# A nanobody against a DUF4440 domain-containing protein

The binder covers a surface of the DUF4440 domain-containing protein where an aspartate-rich helix meets strands and loops that mix hydrophobic, polar and acidic side chains. Every structure and binding outcome described here is computed rather than measured.

Target sequence: MNGIETIARYEAALRDAMLANDVVTLSELIDDDLVFTAPDGQVLSKDDDLDAHRARLLRLHRLDIIETRSRRVGEMVVTVTKAELSGHFGSTPIDGQFAYTRLWRASGARWRVIAGHASRIG

Starting nanobody: EVQLVESGGGLVQPGGSLTLSCAASGFTFSNSKMAWYRQAPGKKRELVAAILLYNYKEYMDSVKGRFTISRDNAKNSVYLQMNSLRAEDTAVYYCARLSGSRYEADSWGQGTLVTVSS

Modelled complex:
């Protein structure tokens, strides 16, 4: 129905799952055919992304959504979520703002991320 | 074309050590996920160790603490250091490149035989 309002809740759920390394919830929010480009340029499948969370390679103690902009494109919604992150990836500190561009696809009553890209702002 | 060439197999006594090497060519090695599998006579091929993205490593339970997988991207090579070898480690060991699905291999080497015997 109104994908824009619904997708904001999905972005928030994804944020919460990322903070908690909640692999079960992440697996429900991410499409099996995911293509995600990490800030270092590495291209991850769904399994690659879930593995990083299982191994606790990404360890965030802050992921504060600053804003989410969205636009409906057919049956899909494109989001850009700006957020303040702090934590680590492996031994590498994360500190600063990041922009996540995501493509969400409806599947029945649910939405799943099928593609995304994260970049550091500044 | 993808090529994976294993070496380092041989006969070793129980408690001994071997290092297996796999030289890779025909693809962008530094972005790949690699694994070692083994197959004993009359048994199914089984995953021994994998080196995944961001150097994340997985091992089958029976080899944890004894085997170490590693890679050298400058040499396009993956290694399996095998310590404290046991008779049940006797098998043909295969180098594999993993595809997008976890632990699904899309390319295999010809294998190298490891025999652990007195």
């Amino acid at each position: 129905m109104n994908g824009i309002e619904t997708i904001a809740r999905y972005e928030a759920a994804l944020r919460d799952a990322m903070l908690a390394n909640d692999v079960v919830t992440l697996s429900e929010l991410i499409d099996d055919d995911l293509v995600f480009t990490a800030p270092d340029g590495q291209v991850l499948s769904k399994d690659d992304d879930l593995d990083a969370h299982r191994a606790r390679l990404l360890r965030l103690h802050r992921l504060d959504i600053i804003e989410t902009r969205s636009r409906r494109v057919g049956e899909m919604v494109v989001t850009v979520t700006k957020a303040e992150l702090s934590g680590h990836f492996g031994s590498t500190p994360i500190d600063g703002q990041f922009a996540y561009t995501r493509l969400w696809r409806a599947s029945g009553a649910r939405w799943r991320v099928i593609a995304g890209h994260a970049s550091r702002i500044g | 074309e993808v090529q994976l060439v294993e070496s380092g197999g041989g006969l070793v006594q129980p408690g001994g050590s071997l290092t297996l090497s796999c030289a890779a060519s025909g693809f962008t090695f530094s972005n790949s996920k690699m694994a070692w599998y083994r197959q004993a006579p009359g048994k199914k091929r089984e995953l021994v160790a994998a080196i995944l993205l961001y150097n994340y490593k997985e091992y089958m339970d029976s080899v944890k603490g004894r085997f170490t997988i590693s890679r050298d991207n400058a040499k396009n090579s993956v290694y399996l250091q095998m310590n404290s070898l046991r008779a049940e480690d006797t098998a043909v060991y295969y180098c594999a490149r993993l595809s997008g699905s976890r632990y699904e291999a899309d390319s295999w080497g010809q294998g190298t035989l490891v025999t652990v015997s007195s």

Numbering is sequential along each chain and follows no antibody scheme. At the start, binder Lys33 and Arg102 form salt bridges with target Asp48 and Asp51, respectively. Binder Leu53, Tyr54 and Tyr56 span target residues from Asp40 to Ala55, with Tyr54 also reaching target Phe89. Each trial makes replacements in the parent sequence, meaning the best binder so far.

## The central strand and acidic helix

Trial 1: What does Gly100→Phe in CDR3 do?

Prediction: Predicted binding is improved, and Phe100 is kept. Glycine only grazes target Ser45 and Asp47, whereas the ring rests on Val35, Val43, Leu44 and Ser45, probably burying hydrophobic strand surface.

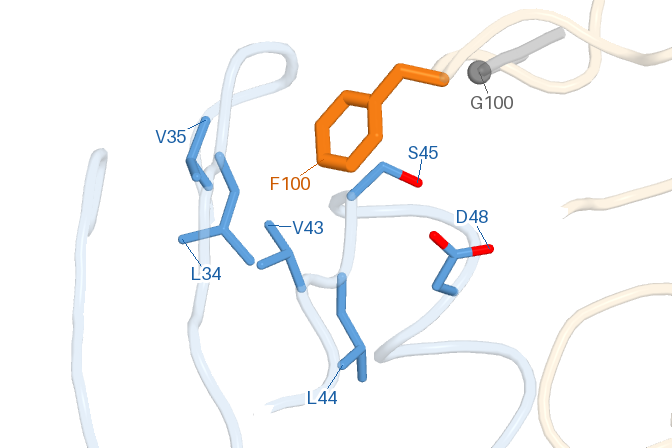
Gly100→Phe near target Val35, Val43 and Ser45, with the old residue gray, the new one orange and target residues blue. The close-ups each come from a single predicted structure, whose polar contacts are dashed; the text follows the consensus of the predictions, so the two can differ.

Trial 2: How does Leu53→Arg in CDR2 fare?

Prediction: It ranks worse, so leucine stays. Leucine lies against target Gln42 and Asp48. Arginine adds hydrogen bonds and a salt bridge to Asp48, but binder Tyr54 loses its packing against target Gln42 and Leu44, which may outweigh those gains.

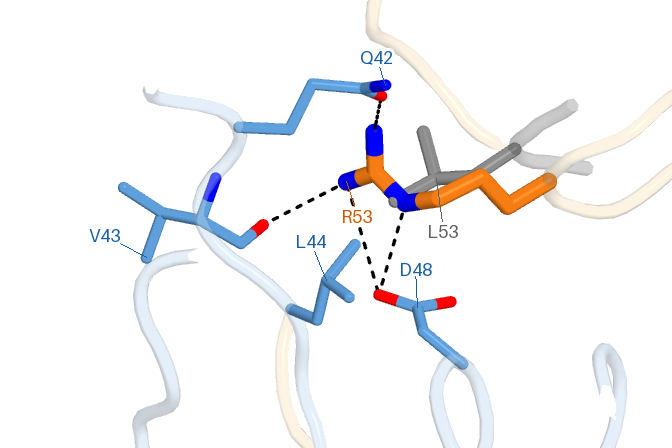
Leu53→Arg near target Gln42, Val43, Leu44 and Asp48.

Trial 3: What follows from Glu58→Lys in CDR2?

Prediction: Predicted affinity is higher, and Lys58 joins the parent sequence. A likely repulsion from target Asp51 becomes a salt bridge, apparently worth the approach to positive target Arg54. Binder Tyr103 also gains hydrogen bonds to the helix.

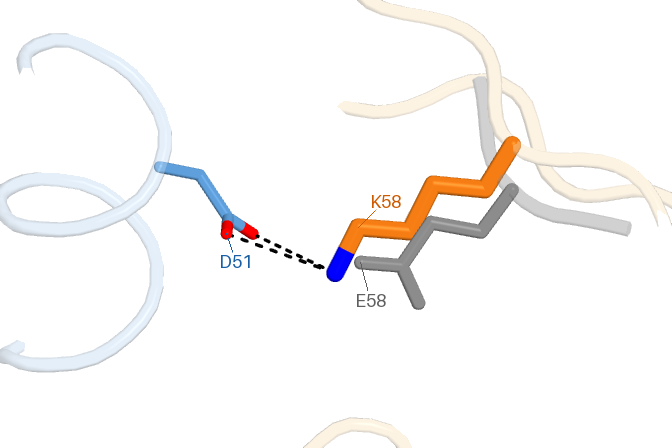
Glu58→Lys beside target Asp51.

Trial 4: What is the effect of Tyr103→Trp in CDR3?

Prediction: This is a poorer predicted binder and is dropped. Tyrosine hydrogen-bonds to target Asp47, Asp48 and Asp51, while tryptophan merely brushes Asp47. The bulkier ring, which has no hydroxyl, may suit this acidic surface poorly.

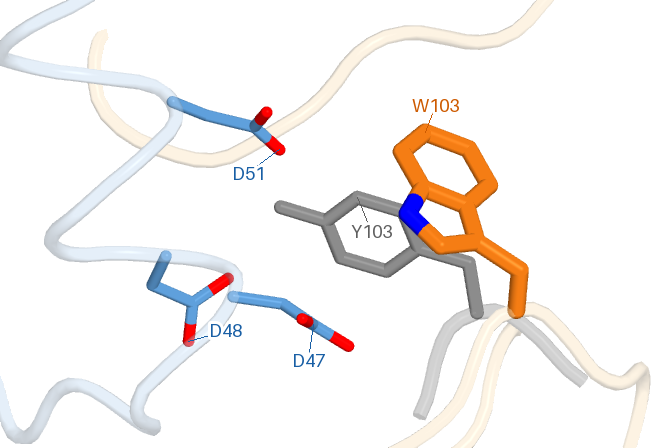
Tyr103→Trp near target Asp47, Asp48 and Asp51.

## The acidic loop and helix face

Trial 5: How does Ser101→His in CDR3 compare?

Prediction: It ranks better and is carried forward. Serine scarcely meets target Ser45 and Asp47. Histidine settles against target Asp33, and binder Arg102 gains a salt bridge there, suggesting that the pair anchors CDR3 to this loop.

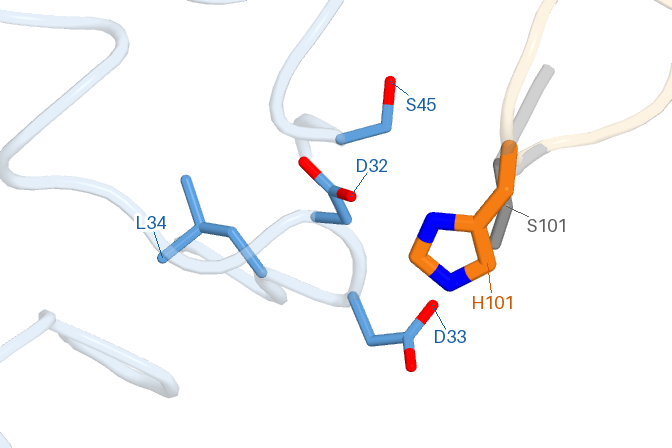
Ser101→His near target Asp32, Asp33 and Ser45.

Trial 6: What happens with Tyr56→Ile/Phe100→Val/His101→Ile, across CDR2 and CDR3?

Prediction: Predicted binding is greatly reduced, and none is kept. On the target, position 56 trades Ala55 for Leu57, position 100 retains only Val43, and position 101 moves from Asp33 to Val35. Backbone hydrogen bonds to target Ser45 and Asp47 also disappear. No single replacement can be blamed.

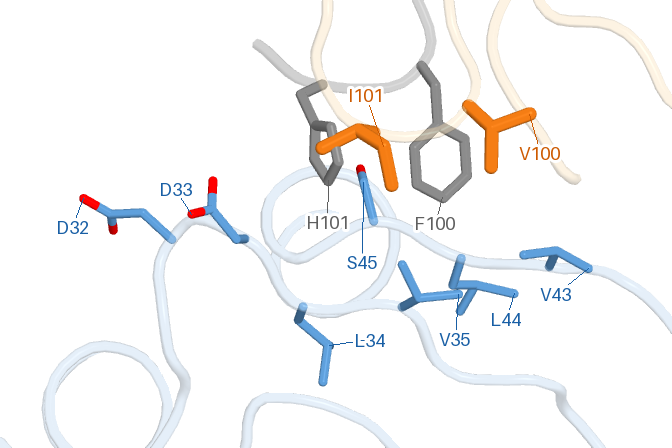
Phe100→Val/His101→Ile near target Asp33, Val35, Val43 and Ser45.

Trial 7: Where does Lys33→Val in CDR1 rank?

Prediction: It ranks far worse, so lysine stays. Valine cannot reproduce the salt bridge to target Asp48, a plausible cause, although the variant cannot be reliably placed on the target.

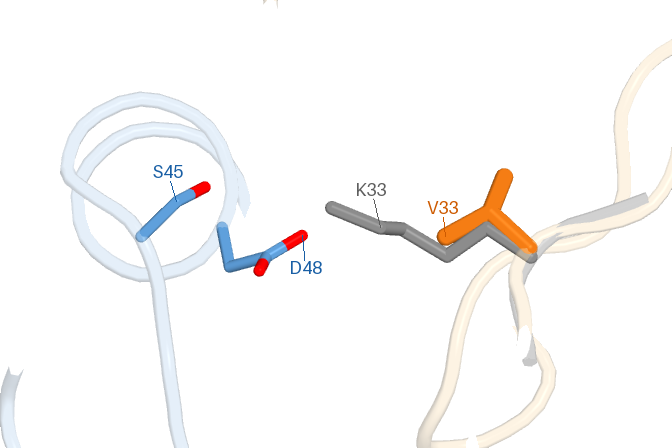
Lys33→Val laid onto the parent sequence's pose, near target Ser45 and Asp48.

Trial 8: What comes of Leu53→Tyr/Tyr56→Ile/Tyr103→Asn, across CDR2 and CDR3?

Prediction: The variant is a better predicted binder, and all three are kept. Tyr53 preserves packing against target Gln42 and Asp48, while Ile56 adds target Leu57 to Asp51 and Ala55. Binder Arg102 gains a hydrogen bond to the backbone of target Asp32. Asn103 gives up tyrosine's hydrogen bonds, so these appear dispensable here. The credit belongs to the combination.

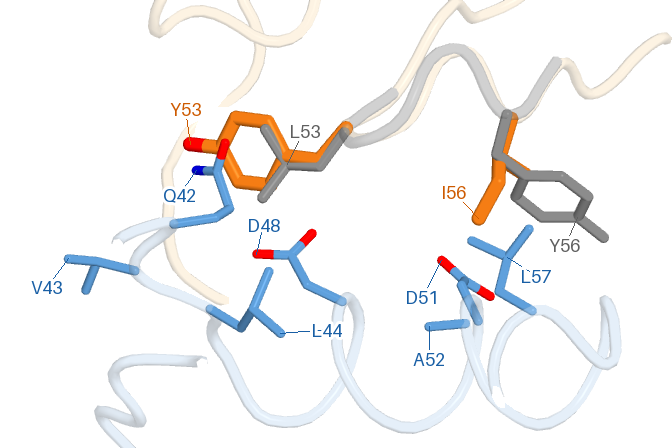
Leu53→Tyr/Tyr56→Ile near target Gln42, Asp48, Asp51 and Leu57.

## The patch around target Leu44 and Phe89

Trial 9: What does Tyr54→Gln in CDR2 do?

Prediction: Predicted affinity is much lower, and tyrosine stays. Tyrosine hydrogen-bonds to target Asp40 and nestles among Asp40, Gln42, Leu44, Leu57 and Phe89. Glutamine keeps only Leu57 and Phe89, probably leaving the patch underfilled.

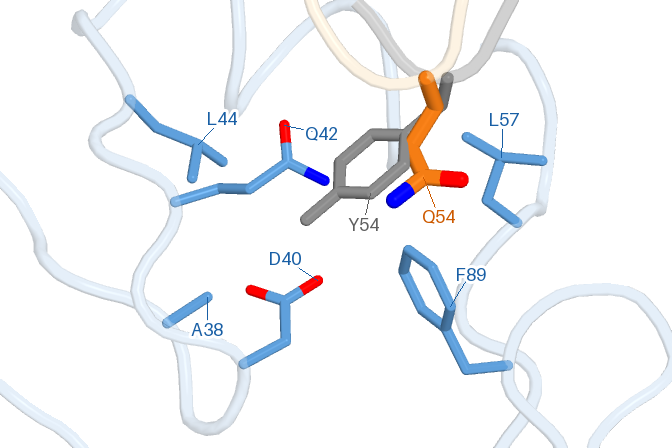
Tyr54→Gln among target Asp40, Leu44, Leu57 and Phe89.

Trial 10: How does Lys33→Val/Tyr53→Trp/Tyr54→Ala, across CDR1 and CDR2, fare?

Prediction: It ranks far worse and is discarded. The replacements remove the charge paired with target Asp48, enlarge the ring beside target Gln42 and delete the ring reaching target Asp40. No dependable binding arrangement emerges, as with Lys33→Val alone, so the other two cannot be judged.

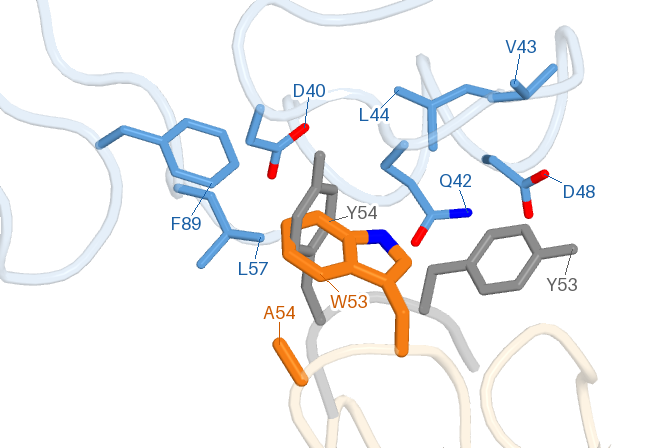
Tyr53→Trp/Tyr54→Ala laid onto the parent sequence's pose, near target Asp40, Gln42 and Asp48.

Trial 11: What follows from Tyr54→His?

Prediction: Predicted binding is reduced, and the parent sequence stands. Histidine keeps target Leu44, Leu57 and Phe89 and hydrogen-bonds to Gln42, but loses Asp40. The smaller ring seems only a partial substitute.

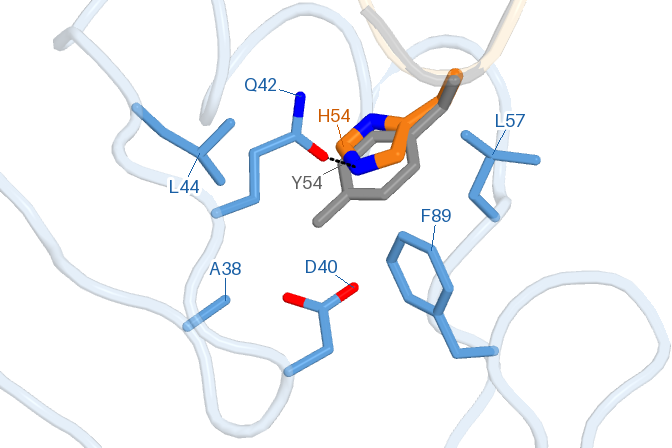
Tyr54→His among target Asp40, Gln42, Leu44 and Phe89.

## Around target Ser45 and Asp48

Trial 12: What is the effect of Lys33→Asn?

Prediction: This much poorer predicted binder is set aside. Asparagine hydrogen-bonds to target Asp48 where lysine offers packing and a salt bridge. A short, neutral partner appears insufficient.

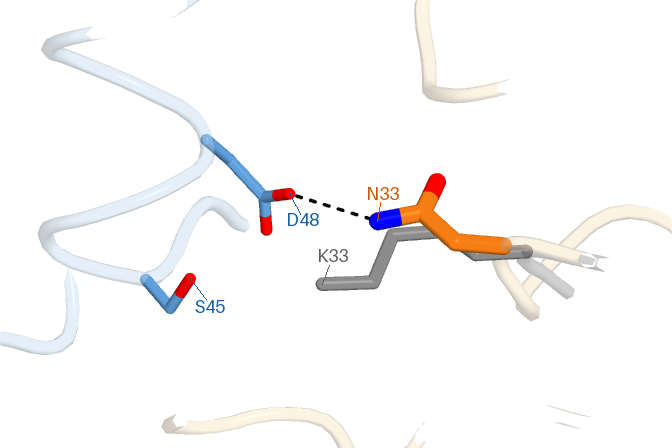
Lys33→Asn beside target Ser45 and Asp48.

Trial 13: Where does Phe100→Ser rank?

Prediction: It ranks far worse, so phenylalanine remains. Serine loses the packing against target Val43, Leu44 and Ser45, along with the backbone hydrogen bond to Ser45. Binder Arg102 loses hydrogen bonds to target Asp32 and Asp47, suggesting that the ring also steadies CDR3.

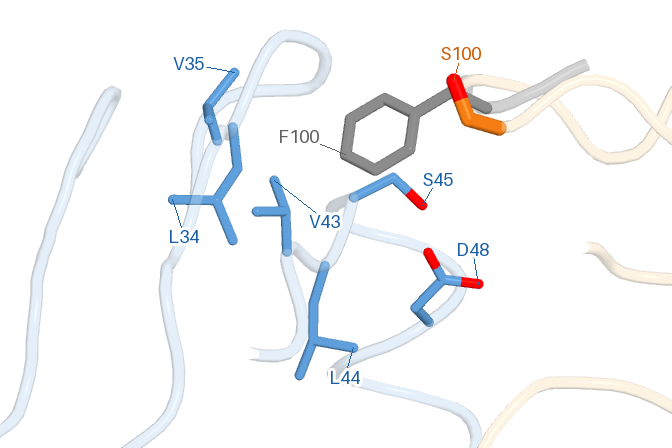
Phe100→Ser near target Val43, Leu44 and Ser45.

## The flanking loops and adjoining strands

Trial 14: What happens with Tyr54→Arg?

Prediction: Predicted affinity is lower, and arginine is not adopted. It forms a salt bridge with target Asp40 and a hydrogen bond with Gln42, but loses tyrosine's contact with Leu44. Charge pairing apparently does not compensate for the ring's fit.

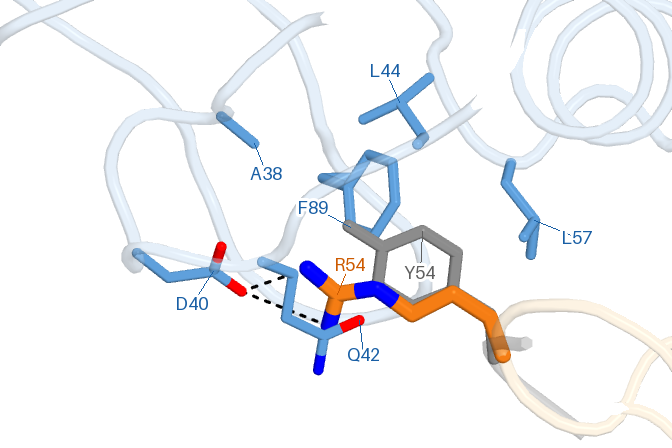
Tyr54→Arg among target Asp40, Gln42 and Leu44.

Trial 15: How does Tyr54→Asn compare?

Prediction: Predicted binding is sharply reduced, so tyrosine stays. Asparagine touches target Phe89 and bonds through its backbone to Gln42, but loses Asp40, Leu44 and Leu57. The binder shifts, perhaps because this side chain cannot span the patch.

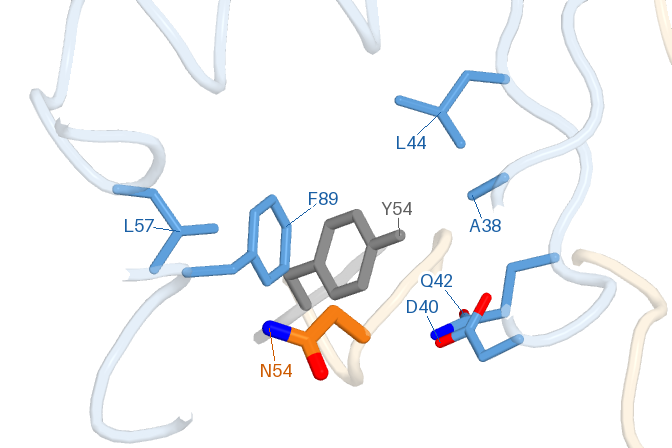
Tyr54→Asn among target Asp40, Gln42 and Phe89.

Trial 16: What does His101→Phe do?

Prediction: It ranks far worse and is dropped. Phenylalanine leaves target Asp33 for Val35, and binder Arg102 loses its hydrogen bonds to target Asp32 and Asp47. Isoleucine moves similarly in trial 6, so hydrophobic residues here may draw CDR3 out of place.

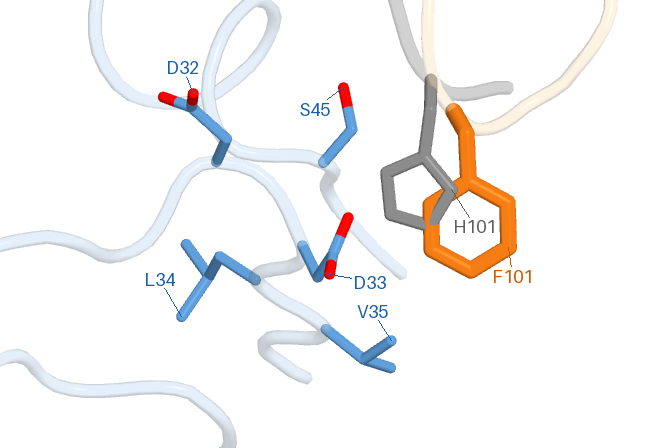
His101→Phe near target Asp32, Asp33 and Val35.

Trial 17: What comes of Tyr54→Asn/Ile56→Tyr/Arg102→Tyr, across CDR2 and CDR3?

Prediction: The variant is a far poorer predicted binder, and none is kept. Asn54 hardly reaches the target, while Tyr56 keeps isoleucine's partners. Tyr102 offers only a hydrogen bond to target Asp33 in place of arginine's salt bridge and hydrogen bonds. Since Tyr54→Asn is costly alone, the contribution of Arg102 remains unresolved.

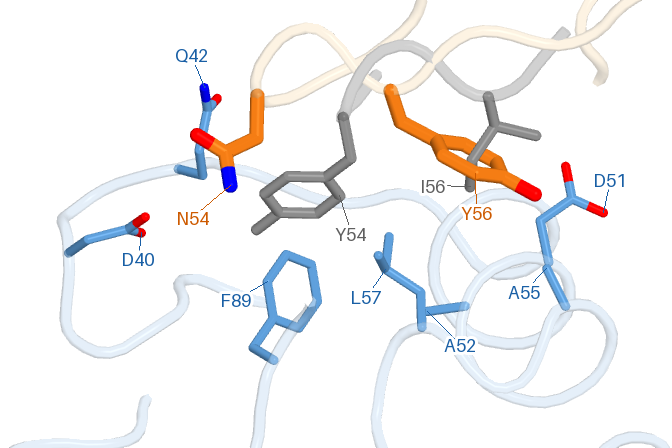
Tyr54→Asn/Ile56→Tyr near target Gln42, Asp51, Leu57 and Phe89.

Trial 18: How does Phe100→Gly fare?

Prediction: Predicted affinity is much lower, and phenylalanine is retained. Glycine keeps the backbone hydrogen bond to target Ser45 but none of the ring's packing, and binder His101 loses its hold on target Asp33. The backbone bond alone seems inadequate.

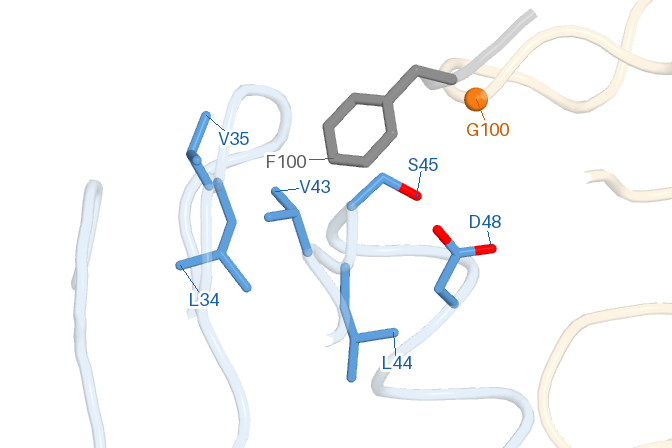
Phe100→Gly near target Val43, Leu44 and Ser45.

## The whole interface

The best design, from trial 8, carries Leu53→Tyr/Tyr56→Ile/Glu58→Lys/Gly100→Phe/Ser101→His/Tyr103→Asn. It ranks far better than the start, and its interface is predicted with confidence.

Best sequence: EVQLVESGGGLVQPGGSLTLSCAASGFTFSNSKMAWYRQAPGKKRELVAAILYYNIKKYMDSVKGRFTISRDNAKNSVYLQMNSLRAEDTAVYYCARLSFHRNEADSWGQGTLVTVSS

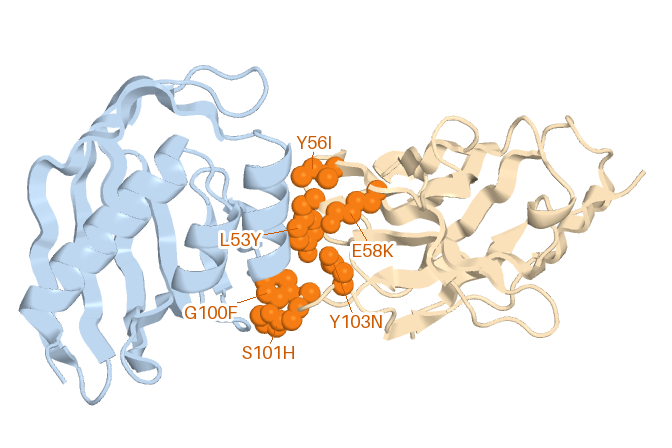
The whole complex, with the target pale blue, the binder pale orange and side chains that differ from the start as orange spheres.

The predictions favor two aromatic anchors on the binder: Phe100 against target Val43, Leu44 and Ser45, and Tyr54 spanning the hydrophobic patch to reach target Asp40. Around them, they favor positive side chains facing aspartates, with Lys33 at target Asp48 and Lys58 at target Asp51, plus polar His101 beside target Asp33. Binder Arg102, Tyr53 and Ile56 complete the interface, though their individual worth is not isolated.

They disfavor neutral replacements for binder Lys33, a negative charge at 58, small residues at 100, hydrophobic ones at 101, tryptophan at 103 and every tested substitute for Tyr54. Even on this acidic surface, a new salt bridge is not enough: arginine at binder position 53 or 54 gains one, gives up existing packing and lowers predicted affinity.